# Mutating a minibinder against monooxygenase AacuO

The target is monooxygenase AacuO from Aspergillus aculeatus.

Target sequence: MTAPASTQAATLKRFISAWEKWDAQEWISTFSDDFQQVTLPHSLSVPVRTRKEVEIVLPALVATVKSYQLQIHHVIHDPDNNKAVVYAASTGKLPWGDWNLEYAAFLTFTDDGGKVARLEEMLDTAFLQDFGPKFGKYLEENGGPVAVAAGGKQDLRSEA

Starting binder sequence: MSFEFYYANLPAEELKERFEEYLEKFEELMKDNPGMSDEEKEKEFIILLMYFKYYLNAIEREKR

This is the structural model for those sequences.
């Protein structure tokens, strides 16, 4: 057994586990230093997100979506090409409504198989078109993504 | 995922305003926040650059 296939499978397992746990830091620990996140379809014209940007936005997203549950439908691993696909759907609660998203997540592993170098998510565009503006406004109204990501830890000063 | 979708669809003038507002916030945070770690400062700088990236993207979109 070559190291790339079994190493990739271990990385894929860690990626999925962190995703299911809804744990931003654990999930980010599976990304390479040059990690890129792509939002599909391309017609949405969403700019590629770098690792540094993910480190800001993902913790804010995780803090915003409560009661997160992931349902994995299919996992396909193509080790010869350093690729995997996870077809899944998830549910949760937002401050303004319900989180309900379906996606195909295309992963590209690093050459050594130890990290995910690229995540390309084909998303339910109807959900994204509704969610995006509301999330952007929520972040702006609550002090930005850093403040939102920290809010759970520092919410000790709720009213007396 | 996708707060970028919101900003990717705003007019360039709105994104310019948001960038300028965040630049002002950023300058104040750097000046009056001695307890802020280097990591926290870097995060605020990256957010500022994200607004600028969205603004440049909107300029390109509107030139079509």

All structures and binding outcomes here come from predicted complexes, not from measurements.

## 1. S2G and F3W

Engineered into the starting binder, S2G and F3W are predicted to tighten binding. In helix 1, W3 keeps the phenylalanine's contacts with target V57 and L139 and trades F135 and G136 for P145. S2 rested against target L128, whereas G2 only grazes that area. The larger ring may fill the hydrophobic patch better, with glycine making room, but neither mutation is tested alone here. This becomes the parent sequence.

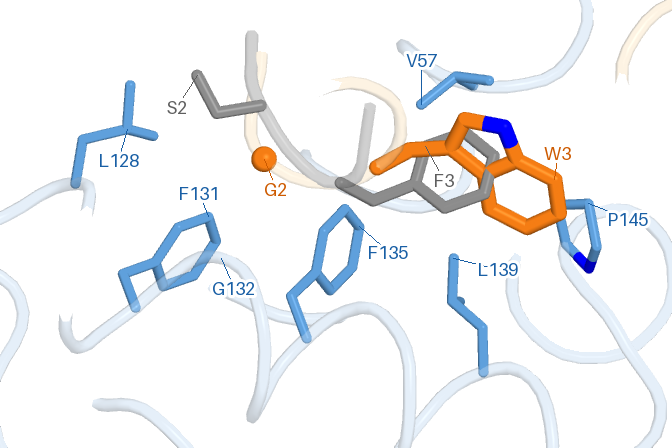
F3W and S2G near target V57, L128, L139 and P145, with old side chains gray, new ones orange and target residues blue. Here and below, any dashes link polar atoms that lie close in one sampled model; the text counts only contacts that most of the models share.

## 2. W3V, I46Y, I47W and N57W

Here's what W3V, I46Y, I47W and N57W do together: they lower predicted affinity. V3 gives up target V57, L139 and P145 and meets only G136. In helix 3, Y46 loses target E53, W47 keeps the same partners, and W57 adds a hydrogen bond to the target S45 backbone. Losing the ring at position 3 is a plausible cause, though not an isolated one. The parent sequence stays.

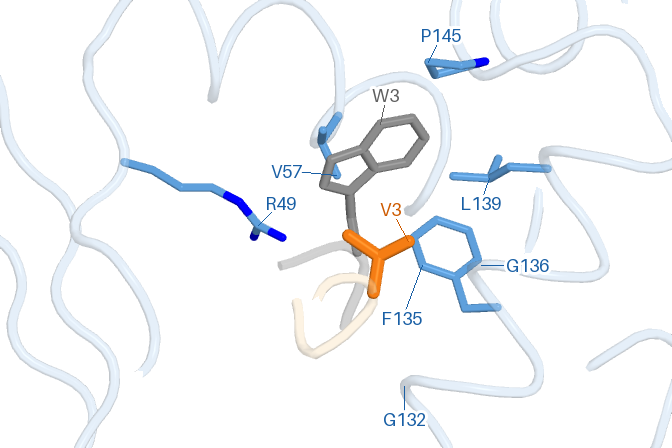
W3V among target V57, G136, L139 and P145.

## 3. E4Y and Y6D

Modelling E4Y with Y6D suggests roughly unchanged binding, although the pose shifts. In helix 1, Y4 exchanges the salt bridge to target R49 for contact with that residue and its neighbours, including a hydrogen bond to E121. D6 leaves target P133 and G136 and takes over the bridge, which may compensate. Neither mutation is kept.

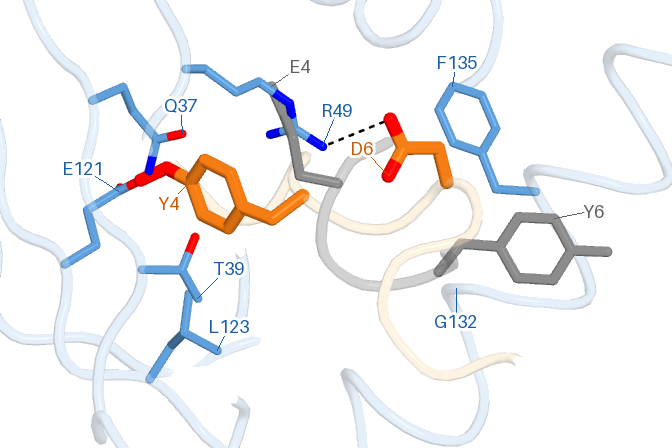
E4Y and Y6D near target T39, R49 and E121, with the old binder laid onto the new pose.

## 4. E4D, F5Y, R18K and N57I

Introduced together, E4D, F5Y, R18K and N57I are a predicted improvement for binding. D4 and helix 2's K18 conserve their charges and their salt bridges to target R49 and E140, respectively. Y5 still lies against target L44, V46, L128 and Q129, though no longer P133. I57 settles on target P47, which asparagine only brushed, and a nonpolar side chain should suit that ring. The credit cannot be divided, and all four carry forward.

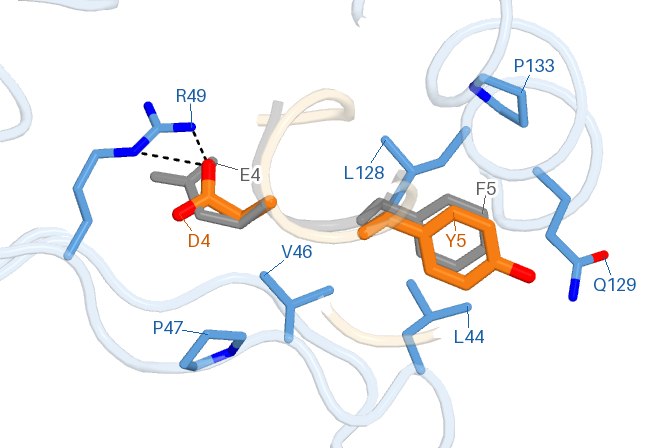
F5Y and E4D beside target L44, V46, R49, L128 and Q129.

## 5. Y54F

Y54F seems to enhance predicted affinity slightly. Either ring at this helix 3 position rests on target P47, while binder D4 loses its contact with target V46. Dropping the hydroxyl may suit the nonpolar proline, but the contacts offer no clear explanation. F54 joins the parent sequence.

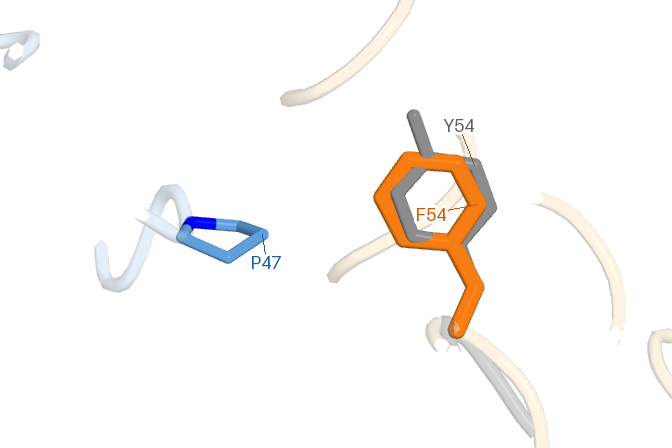
Y54F next to target P47.

## 6. Y7L and F54Y

In this model, Y7L and F54Y appear to leave the binder no better or worse at binding. Leucine cannot make Y7's hydrogen bond to target E140, but neighbouring binder Y6 picks one up, perhaps covering the loss. Position 54 stays on target P47. The parent sequence is unchanged.

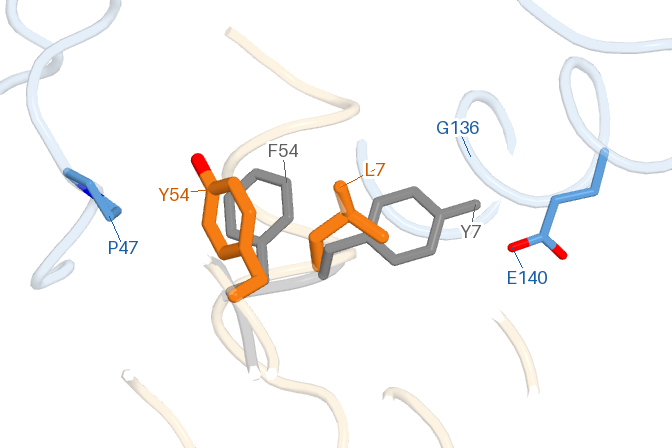
F54Y and Y7L with target P47, G136 and E140.

## 7. N9L and K43L

Built into the parent sequence, N9L and K43L loosen predicted binding greatly. In helix 1, L9 loses a faint contact with target L44, while helix 3's L43 meets target I56 and V146 as lysine did. Binder K25 moves its hydrogen bond from the backbone of target G143 to that of R157, bringing two positive charges close. That repulsion may contribute, but the mutated sites themselves explain little. Both mutations are dropped.

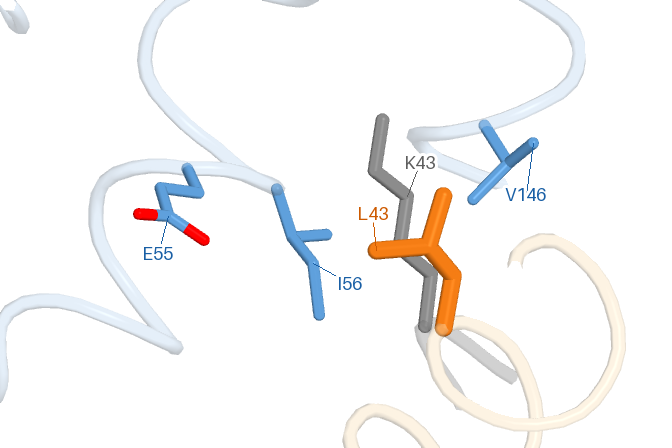
K43L near target E55, I56 and V146.

## 8. Y5M

Here's what Y5M does to this binder: it lowers computed affinity. Methionine still reaches target L44, V46, L128 and Q129 but misses P133, and binder Y6 comes away from target G132 and G136. A rigid ring may seat this part of helix 1 better than a flexible chain does. Y5 stays.

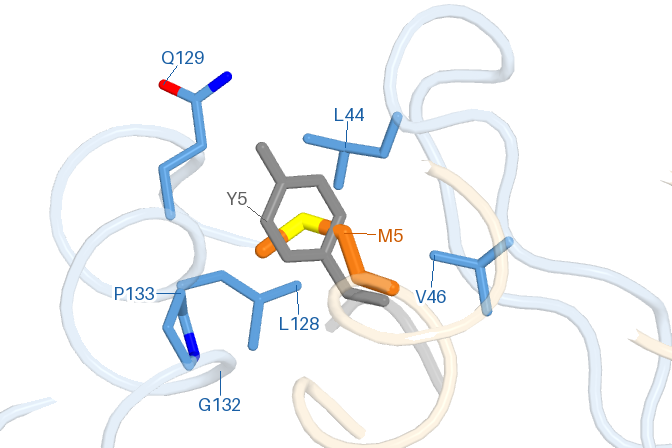
Y5M among target L44, V46, L128, Q129 and P133.

## 9. E27N

Evaluating E27N suggests essentially unchanged binding in the model. Neither side chain at this helix 2 position has a lasting contact with the target, so the charge probably matters little, despite some new contacts elsewhere. E27 is retained.

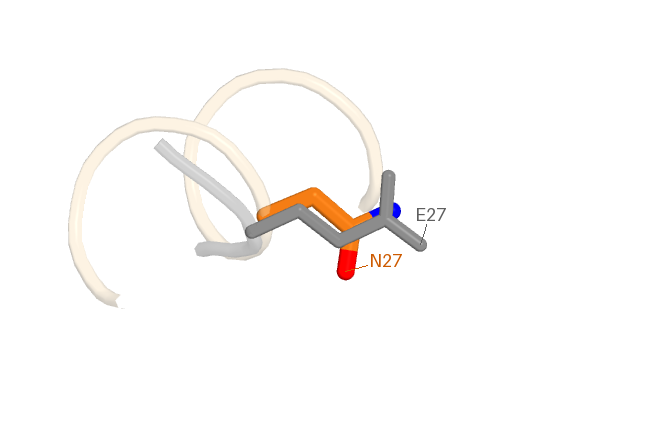
E27N, with no target residue close enough to draw.

## 10. D4M

Introduced alone, D4M is a setback for predicted binding. Methionine lies against target R49 but cannot form aspartate's salt bridge, and binder K25 loses its hydrogen bond to target G143. Unlike in step 3, no other acidic residue takes over the bridge, which may explain the difference. D4 stays.

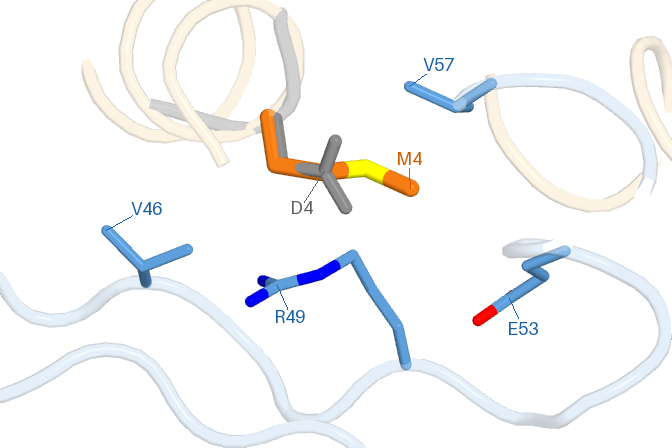
D4M near target V46, R49, E53 and V57.

## 11. I47V and L49M

I47V with L49M seems to raise modelled affinity a little. In helix 3, the smaller V47 still touches target I56 and P145, and position 49 has no stable target partner before or after. Binder E44 and M50 gain contacts with target V146 and V57, respectively, so the helix may sit more snugly. Both mutations carry forward.

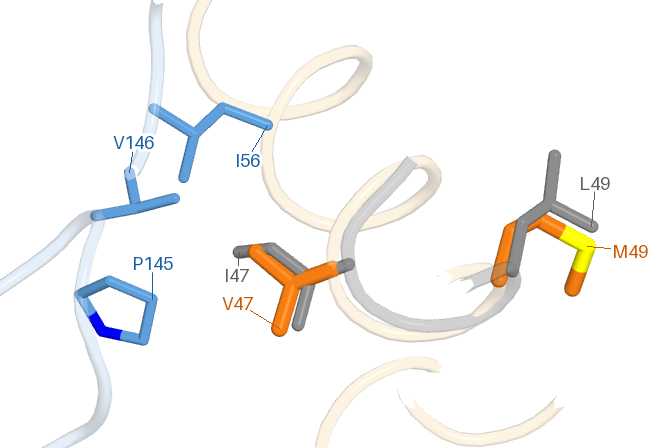
I47V and L49M with target I56, P145 and V146.

## 12. E40N and F52Y

In the prediction, E40N and F52Y leave binding about where it was. Neither helix 3 position engaged the target consistently before. N40 now hydrogen-bonds to target E159 and the L156 backbone, while Y52 remains unengaged. Those partners lie near the target's C-terminus, where mobility could make such bonds worth little. Neither mutation is kept.

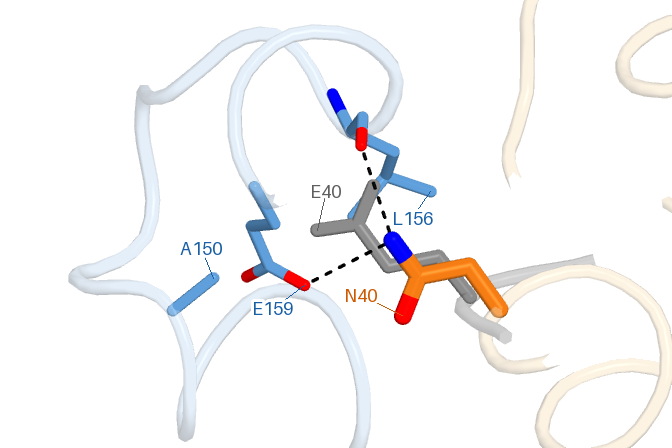
E40N near target A150, L156 and E159.

## 13. Y6N and I57Y

Placed in the parent sequence, Y6N and I57Y are expected to weaken binding. N6 keeps target G132 and P133 but no longer covers G136 and K137. Y57 touches target S45 as well as P47, while binder F54 loses P47. Reduced coverage of the target helix or crowding at the proline could be responsible. The parent sequence stands.

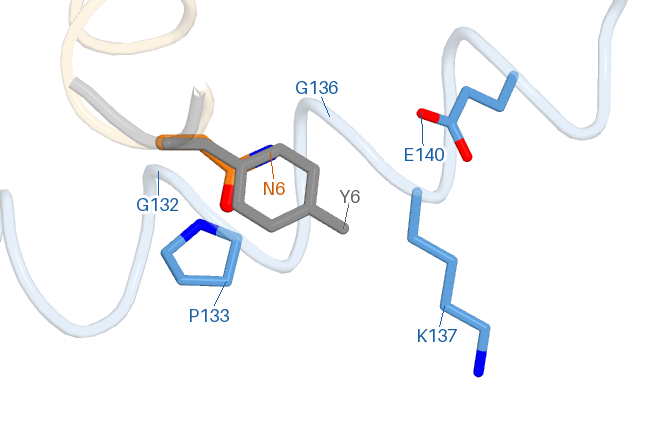
Y6N along target G132, P133, G136 and K137.

## 14. M1G

Here's what M1G does: it raises predicted affinity slightly. The binder's N-terminal residue gives up side-chain contacts with target L123 and L128 and makes a backbone hydrogen bond to T39. Binder V47 also loses target I56. Glycine's flexibility may let the backbone reach its new partner. G1 enters the parent sequence.

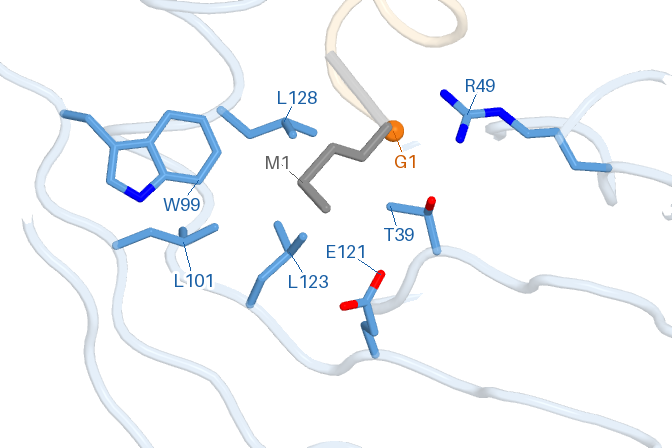
M1G near target T39, L123 and L128.

## 15. G2T and Y51N

Modelling G2T with Y51N suggests far poorer binding. T2 presses against target L128 and F131, which glycine only skimmed, and binder G1 and Y5 lose their hydrogen bonds to target T39 and Q129. In helix 3, N51 loses a marginal contact with target E140. Branched threonine may displace helix 1, or removing the tyrosine may unsettle the binder's fold, and this step cannot separate the two. Both mutations are discarded.

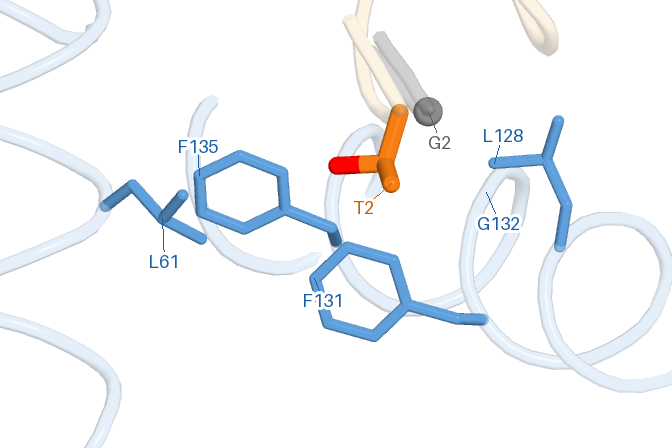
G2T beside target L128, F131, G132 and F135.

## 16. E17K

Introduced into this binder, E17K is a neutral change for predicted binding. This helix 2 position has no persistent target contact with either charge. Elsewhere, binder E40 gains a salt bridge to target R157, while binder Y5 and K53 lose some contacts. E17 remains.

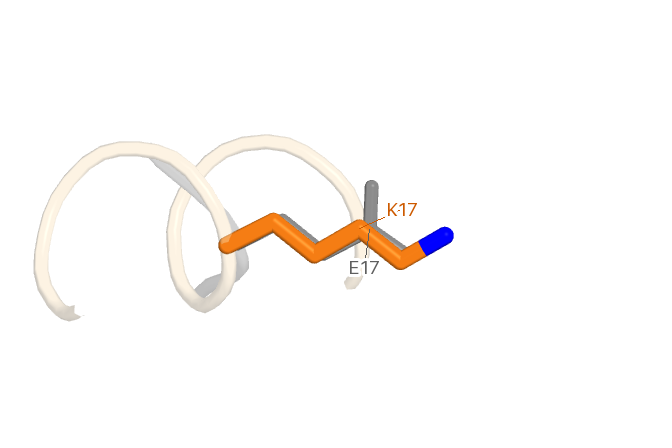
E17K, with no target residue near enough to show.

## 17. G1M and W3F

G1M and W3F, both returns to starting residues, seem to leave computed affinity intact. M1 swaps the hydrogen bond to target T39 for hydrophobic contacts with W99, L101, L123 and L128. F3 meets target V57, F135 and L139 just as tryptophan does, suggesting that either ring can serve. The parent sequence is retained.

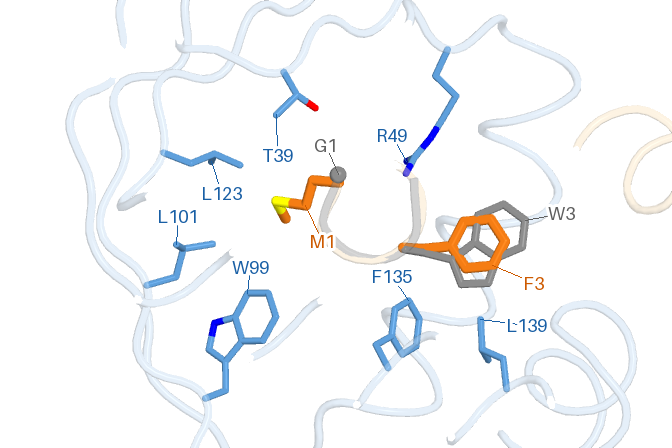
G1M and W3F near target T39, W99, L123, F135 and L139.

## The resulting design

The best design is the parent sequence from step 14, predicted to bind far better than the start and with a confidently modelled interface. It carries M1G, S2G, F3W, E4D, F5Y, R18K, I47V, L49M, Y54F and N57I.

Final sequence: GGWDYYYANLPAEELKEKFEEYLEKFEELMKDNPGMSDEEKEKEFIVLMMYFKFYLIAIEREKR

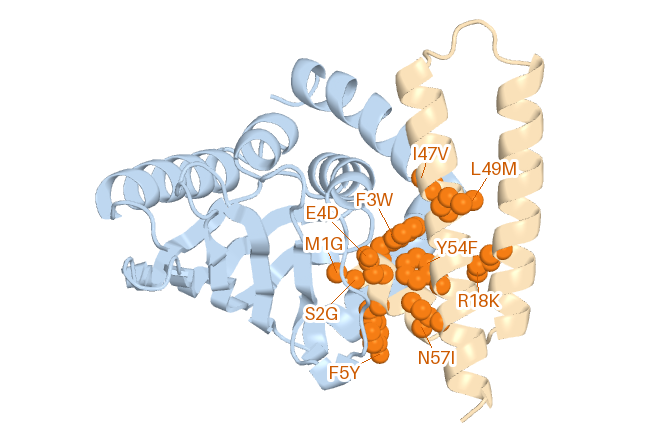
The whole final complex, with the target pale blue, the binder pale orange and side chains that differ from the start as orange spheres.

## What this target wants

The predictions favor an aromatic helix 1: tryptophan or phenylalanine at position 3 against target V57, F135 and L139, a ring at 5 between target L44, V46 and L128, and tyrosine at 6 along target G132 to K137. They also favor an acidic partner for target R49, here D4. Glycine has a slight edge at position 1 and appears to suit position 2, though that evidence comes from paired mutations.

On helix 3, the favored design sets nonpolar I46, V47 and M50 against target I56, P145 and V57, and F54 and I57 against target P47. Binder K18, E42 and K53 form salt bridges with target E140, K52 and E53, respectively, although their individual worth is untested.

The predictions disfavor methionine at 4 or 5 and, less certainly, losing the ring at 3. The pairs N9L with K43L and G2T with Y51N fare worst. Changes at 17 and 27, away from the interface, and added bonds to the target's C-terminal tail bring no predicted gain.